Q: A methionine at the very start of the target chain lies in the binding site. What protein does it belong to, and what faces it?

A: The target is a VOC domain-containing protein, and facing it is a 68-residue minibinder. Every structure and effect described here is computed, not measured, and rests on how a prediction rates the interface.

Q: These are the starting sequences.

Target: MALYVSCPVESVERATAFYRALGWTIDPRMSRDDVACVVFGTDQYLMLSSREAYASVGGTEDLVGGPGTPSKVTLSFDLDSRQAVDELVERARAAGGRIGDTDEYPFMYQRQFDDPDGYHWSPFWMHPDTASA

Binder: SIPMTRHVLLDTPDTKVYLDELPNGDRVLVLREDGGITLVYIDADGTRSRKARRLAAPAALAEFLAHQ

Here is the predicted structure of the unmutated complex.
Amino acid sequence: MALYVSCPVESVERATAFYRALGWTIDPRMSRDDVACVVFGTDQYLMLSSREAYASVGGTEDLVGGPGTPSKVTLSFDLDSRQAVDELVERARAAGGRIGDTDEYPFMYQRQFDDPDGYHWSPFWMHPDTASA
Amino acid sequence: SIPMTRHVLLDTPDTKVYLDELPNGDRVLVLREDGGITLVYIDADGTRSRKARRLAAPAALAEFLAHQ
């Protein structure tokens, strides 16, 4: 099962630099001048595109915000430990992302960040008892 | 405590994919594969606050666990 999330961005080069700084790789087979394919998990991909490339495949360019503009999508995924979540968020901060709140629940720990184009991410860690359920 | 409507898109031993339609018109795509969980919260009209979006993962996980 493969997941592709298509995200128009102001600059594919700038957005790609952010996701590389998170430690994620670009799949060159799925990338071209105005589209970059970021691998953020097993068979999980973020397709960064220019607004023009996004519109040309039948997408509608909605308001793509910068910092402070709510995105229509929040991307959440689990990591192996609280430390892995914190390390990812620190890489996002160091790369120029906007860091959001930290939440602790009985069953999970989550953090928040936005990329430079305003796309919202929420990495989390599930406590072991909850994860095995 | 239950989403309005759950669409089961895939349900195999290794992979579960659900699309949940929430009462407020938002949607959550839930993907569980090989022990990992990915959630995509879709804000239908683009006006949800950061606070509302930060609650998406906890709510979706609670619902997923309740229906395992």
């Amino acid at each position: 099962m493969a997941l592709y999330v298509s995200c128009p961005v102001e600059s594919v080069e700038r957005a790609t630099a952010f996701y590389r700084a998170l430690g994620w790789t670009i799949d060159p087979r799925m990338s071209r001048d105005d589209v970059a394919c970021v691998v953020f998990g097993t068979d999980q991909y973020l397709m960064l595109s220019s607004r023009e490339a996004y519109a040309s495949v039948g997408g509608t360019e909605d308001l793509v915000g910068g910092p402070g503009t709510p995105s229509k999508v929040t991307l959440s995924f689990d990591l192996d430990s609280r430390q892995a979540v914190d390390e990812l968020v620190e890489r996002a901060r160091a790369a120029g992302g906007r860091i959001g709140d930290t939440d602790e629940y009985p069953f999970m720990y989550q953090r928040q960040f936005d990329d430079p184009d305003g796309y919202h991410w929420s990495p989390f860690w599930m406590h072991p008892d909850t994860a095995s359920a | 405590s239950i989403p309005m409507t759950r669409h089961v898109l895939l349900d195999t031993p290794d992979t579960k994919v659900y699309l949940d339609e929430l009462p407020n018109g938002d949607r959550v795509l839930v993907l569980r594969e090989d022990g990992g969980i990915t959630l995509v919260y879709i804000d239908a009209d683009g006006t949800r606050s950061r606070k509302a979006r930060r609650l998406a993962a906890p709510a979706a996980l609670a619902e997923f666990l309740a229906h395992q």

How do they fit together?

A: Binder Val17 rests against that methionine, target Met1. The binder's fourth strand pairs with the target, with Ile37, Leu39, Tyr41 and Asp43 making backbone hydrogen bonds to target Asp78, Ser76, Thr74 and Lys72, respectively. The binder's helix runs past target Asp101 and Asp103 toward Tyr105, Phe107 and Met108. This design is the initial reference, and each variant is built on and compared with the best design so far.

Q: What happens with Leu31Trp and Gly36Arg together?

A: The variant ranks better and becomes the reference. On the binder's third strand, Leu31 only grazes the target, whereas the broad tryptophan ring lies against target Met1, Ala2 and Leu3. Binder Leu29 also gains contact with Leu3. On the fourth strand, Arg36 forms salt bridges with target Asp78 and Asp80, which glycine cannot do. Both changes look useful, but their contributions cannot be separated.

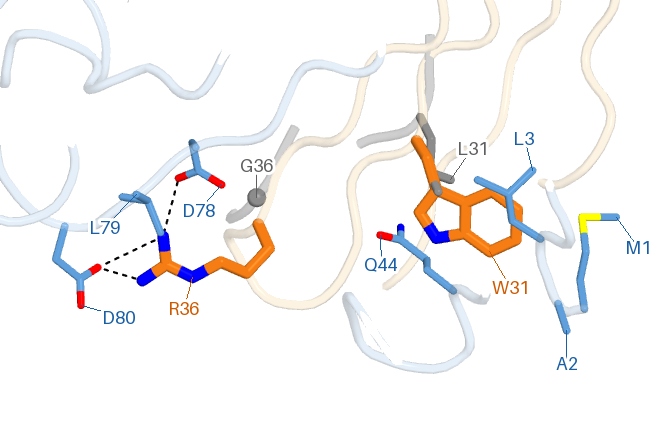
Leu31Trp and Gly36Arg near target Met1, Leu3, Asp78 and Asp80, with old side chains in gray, new ones in orange and target residues in blue. Throughout, dashed lines are the polar contacts of just the one model drawn; the text counts only contacts that most of the models share.

Q: How about Glu33Thr with Arg53Gln?

A: Predicted binding is unchanged, so the reference stays. Threonine removes a negative charge near target Asp43 but makes no steady contact itself. In the helix, Gln53 keeps arginine's hydrogen bond to the backbone of target Ser71 and leans on His120 instead of Pro70. The mutations may each be neutral, or they may offset one another.

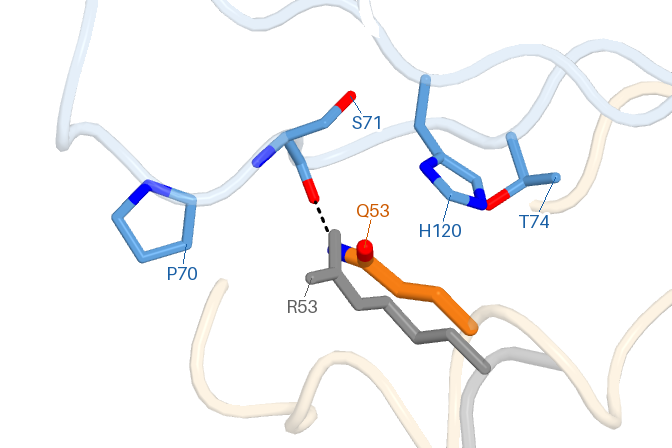
Arg53Gln near target Pro70, Ser71, Thr74 and His120.

Q: What does Ala62Gln do, farther along the helix?

A: It ranks about the same and is not kept. Alanine only brushes target Phe107, while the longer glutamine settles against it. A polar side chain on this loop residue apparently adds little.

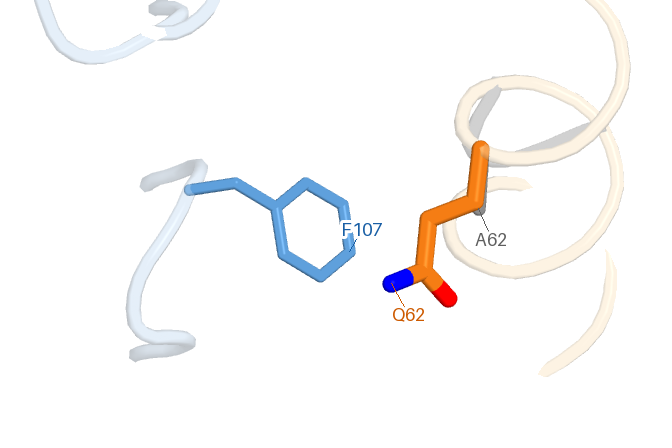
Ala62Gln beside target Phe107.

Q: And Arg36Asn combined with Leu61Glu?

A: The pair is strongly disfavored by the calculation and is dropped. The variant cannot be placed reliably on the target, so only the old contacts offer clues. Asparagine lacks the charge that pairs Arg36 with target Asp78 and Asp80. Glutamate puts a charge where Leu61 nestles against target Met108, Phe124 and Met126, a hydrophobic patch. Either mutation, or both, could be responsible.

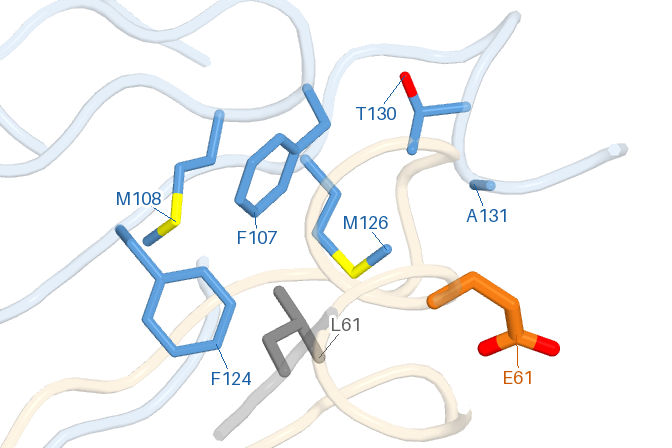
Leu61Glu, laid onto the reference pose, near target Phe107, Met108, Phe124 and Met126.

Q: What is the effect of Pro58Ala?

A: It is predicted to stabilize the complex, and the reference now includes it. Proline contacts target Tyr105, Phe107, Met108 and Gln110, while alanine touches only Tyr105, so added contact is not the explanation. Proline lacks the backbone NH used in helical hydrogen bonding, and replacing it may let the helix sit more comfortably.

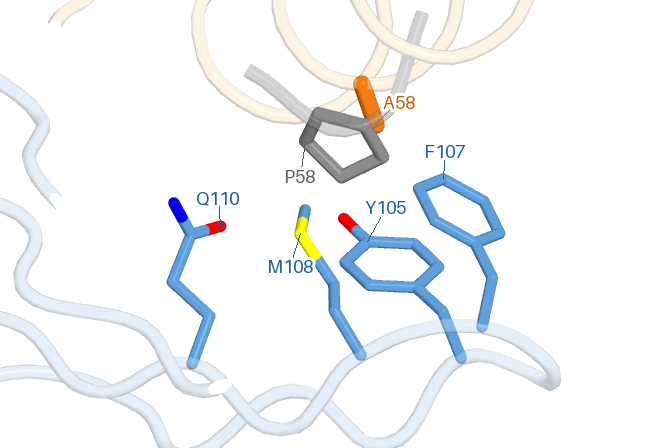
Pro58Ala near target Tyr105, Phe107, Met108 and Gln110.

Q: How does Tyr41Val fare in the pairing strand?

A: Predicted affinity falls, and tyrosine stays. The backbone hydrogen bond to target Thr74 survives, but other contacts disappear: binder Asp43 no longer rests on target Lys72, Arg54 on Asp101, or Ala62 on Phe107. The large ring may help hold the binder's strand and helix in position.

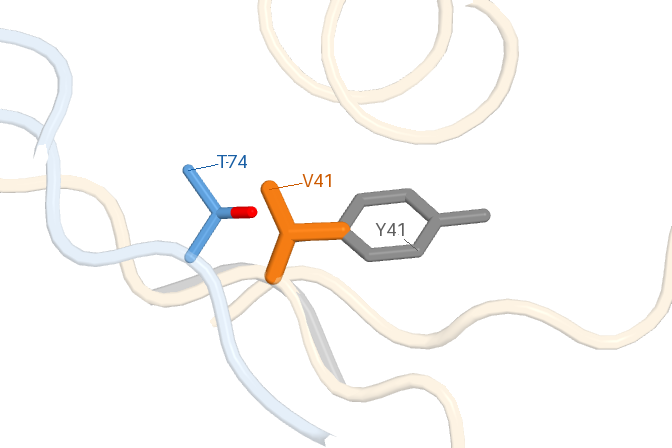
Tyr41Val beside target Thr74.

Q: What about Tyr41Met at the same position?

A: This also ranks worse and is set aside. The backbone bond to target Thr74 again remains, and the contacts do not explain the loss. Since neither a short branched side chain nor a long flexible one substitutes well, tyrosine's ring or hydroxyl probably matters.

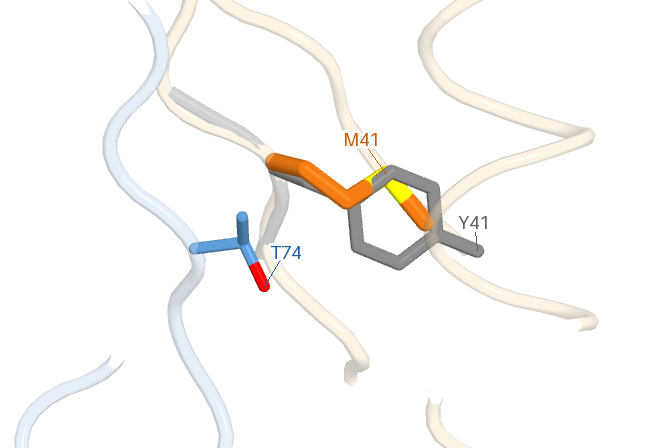
Tyr41Met beside target Thr74.

Q: What comes of Asp45Glu, in the loop after that strand?

A: The calculation is indifferent, and the reference stands. Aspartate is only just in touch with target Lys72, and glutamate finds no steady partner. Elsewhere, binder Arg53 gains a hydrogen bond to the backbone of target Val73, while Arg54 loses its packing on Asp101 and Ala58 on Tyr105, with no net effect.

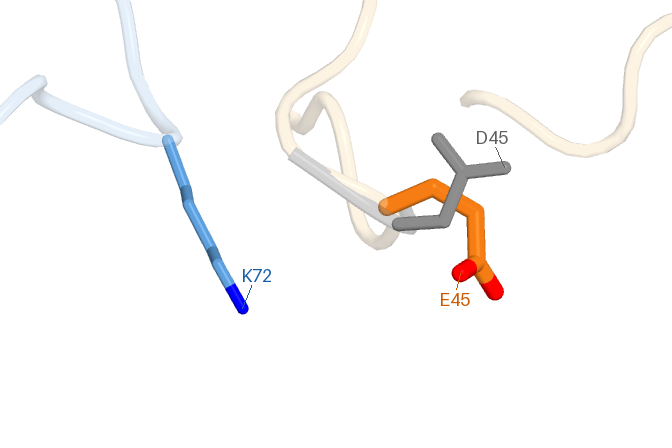
Asp45Glu near target Lys72.

Q: Glu33Arg reverses a charge. What follows?

A: Predicted binding is unchanged, so Glu33 remains. Glutamate sits near the like charge of target Asp43, whereas arginine forms a salt bridge with it and lies against Thr42. That looks attractive, but water may screen charges at this target loop enough to make the pairing unimportant.

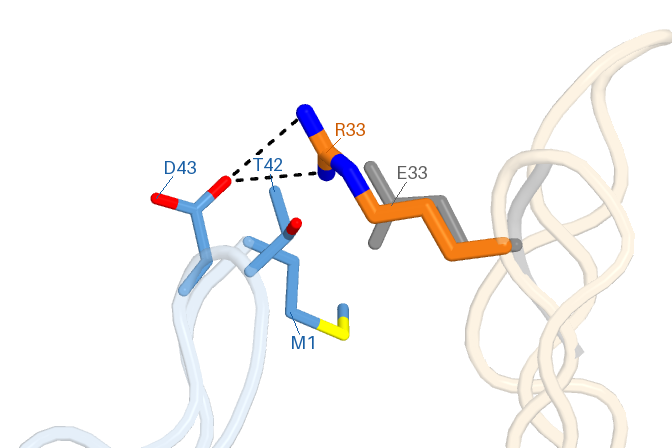
Glu33Arg near target Met1, Thr42 and Asp43.

Q: And Asp45Ser together with Gly46Gln?

A: The variant ranks level with the reference and is not adopted. Ser45 loses aspartate's faint contact with target Lys72, and Gln46 skims that lysine much as glycine does. Binder Leu65 gains contact with target Met108, while Ala58 leaves Tyr105. These two loop side chains seem to contribute little directly.

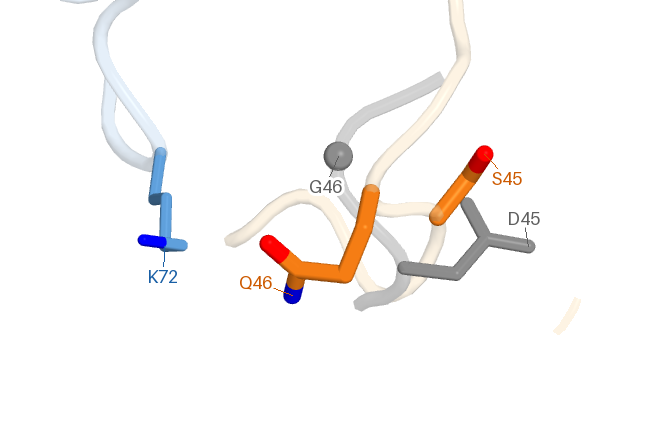
Asp45Ser and Gly46Gln near target Lys72.

Q: What does Ala57Met do in the helix?

A: Predicted affinity rises, making this the new reference. Alanine has no steady target contact, but methionine reaches Thr74 on the paired target strand. Binder Leu39 also gains contact with target Phe124, and Arg53 bonds to the backbone of Val73, although Val40, Arg54 and Ala58 lose some packing. The flexible, nonpolar side chain plausibly fills a gap between the helix and the target.

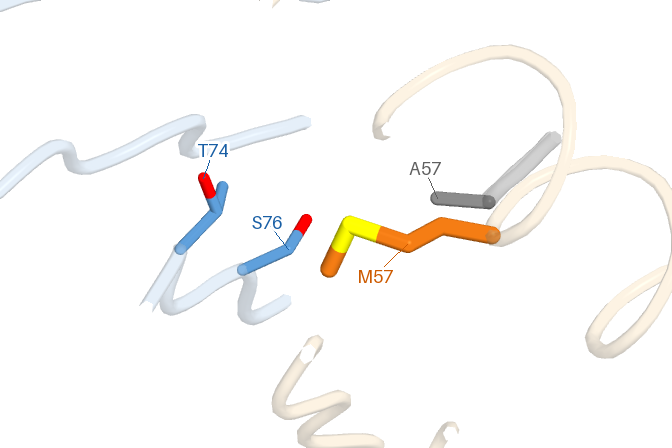
Ala57Met near target Thr74 and Ser76.

Q: With Met57 in place, how does Ala62Gln fare?

A: Again predicted binding is unchanged, and alanine stays. Ala62 now has no steady target contact, and glutamine once more reaches target Phe107. In both backgrounds, that extra contact brings no benefit.

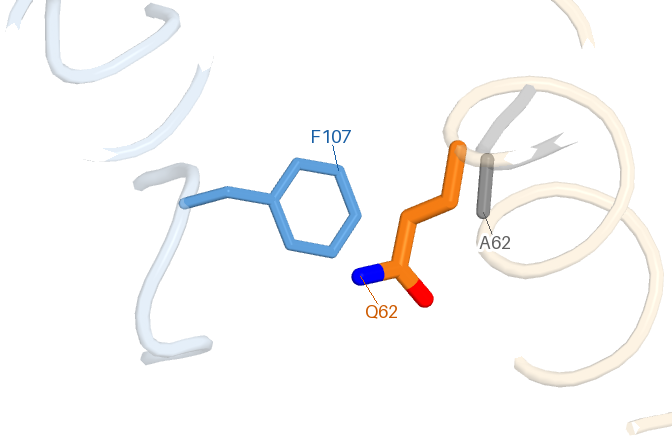
Ala62Gln beside target Phe107 in the Met57 background.

Q: What about Arg54Asn, also in the helix?

A: It ranks about the same and is not carried forward. Arginine's salt bridges to target Asp101 and Asp103 give way to hydrogen bonds from asparagine to Gln112 and Ser122. Meanwhile, binder Lys51 takes up a salt bridge with Asp103, Leu55 meets Tyr105, and Met57 meets Ser76. One polar network appears to substitute for another.

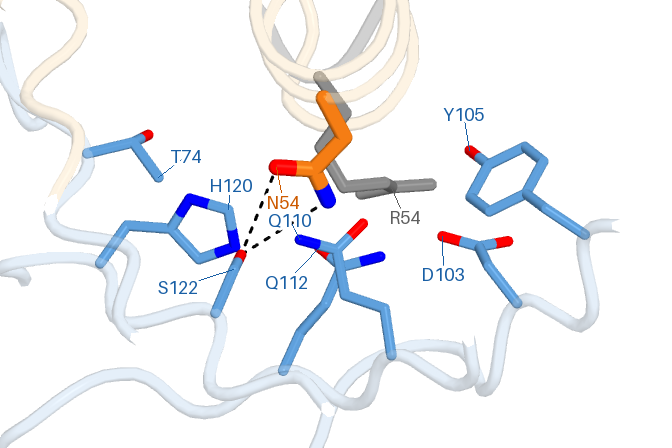
Arg54Asn near target Asp103, Gln112 and Ser122.

Q: And Arg53Glu, its neighbor?

A: It is predicted to destabilize the complex, so Arg53 stays. Arginine hydrogen-bonds to target Thr74 and to the backbone of Ser71 and Val73, but glutamate keeps only the Thr74 bond. Binder Arg50 also loses its salt bridge with target Asp114, and some new packing elsewhere does not compensate. Backbone carbonyls need a hydrogen-bond donor, which arginine and glutamine offer and glutamate does not. That may explain why the earlier Gln53 variant holds its ground.

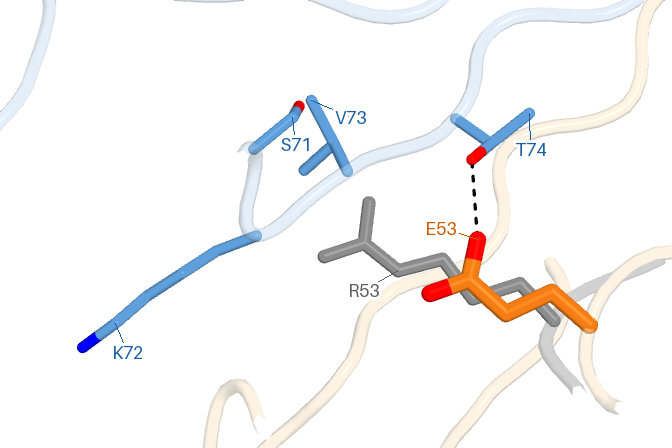
Arg53Glu near target Ser71, Lys72, Val73 and Thr74.

Q: What happens with Arg50Phe and Ala58Leu together?

A: Predicted binding is improved, and both mutations enter the reference. Phe50 keeps the packing against target His120, giving up arginine's salt bridge with Asp114 but also its closeness to the positive Arg98. Leu58 reaches target Tyr105, Phe107 and Met108, where alanine by now makes no steady contact. Leucine may restore the hydrophobic contact proline offers while suiting the helix better, but neither mutation can be credited alone.

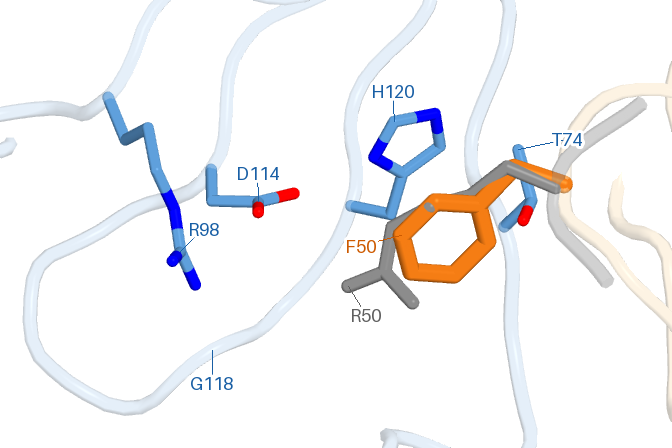
Arg50Phe near target Arg98, Asp114 and His120.

Q: How does Gly46Tyr fare in the loop?

A: It ranks far worse and is rejected. Glycine lies at the fringe of target Lys72, and with tyrosine the prediction yields no trustworthy arrangement of the complex. Because the Gln46 variant is tolerated, losing glycine is unlikely to be the whole cause. The bulky ring may crowd the target loop or disturb the binder's own.

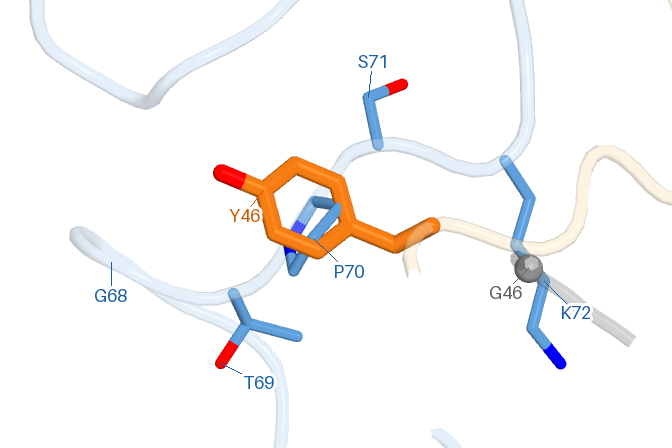
Gly46Tyr, laid onto the reference pose, near target Pro70, Ser71 and Lys72.

Q: Which design comes out best overall?

A: The one carrying Leu31Trp, Gly36Arg, Arg50Phe, Ala57Met and Pro58Leu, the last by way of alanine. It ranks far better than the start, and its interface is predicted with confidence.

Its sequence is: SIPMTRHVLLDTPDTKVYLDELPNGDRVLVWREDGRITLVYIDADGTRSFKARRLAMLAALAEFLAHQ

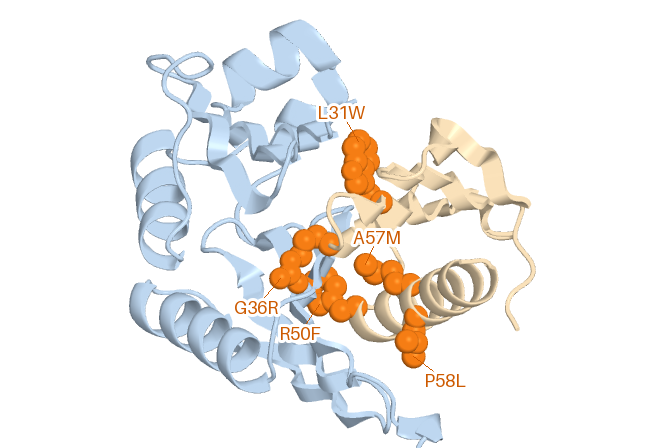
The final complex, with the target in pale blue, the binder in pale orange and side chains that differ from the start as orange spheres.

Q: So what does this target want from a binder?

A: The predictions favor a strand that pairs its backbone with target Lys72, Thr74, Ser76 and Asp78, with tyrosine at binder position 41. Around it, they favor a large aromatic at 31 against target Met1 to Leu3, together with a positive side chain at 36 for Asp78 and Asp80.

On the helix, they favor nonpolar side chains: Met57 over target Thr74 and Ser76, Leu61 on Phe124, and, as a pair, Phe50 on His120 with Leu58 against Tyr105, Phe107 and Met108. Position 53 appears to need a hydrogen-bond donor for the target backbone, while 54 accepts either arginine or asparagine. The substitutions at 33, 45 and 62 make little difference.

The calculation argues against proline at 58, valine or methionine at 41, glutamate at 53, tyrosine at 46, and removing the charge at 36 while adding one at 61.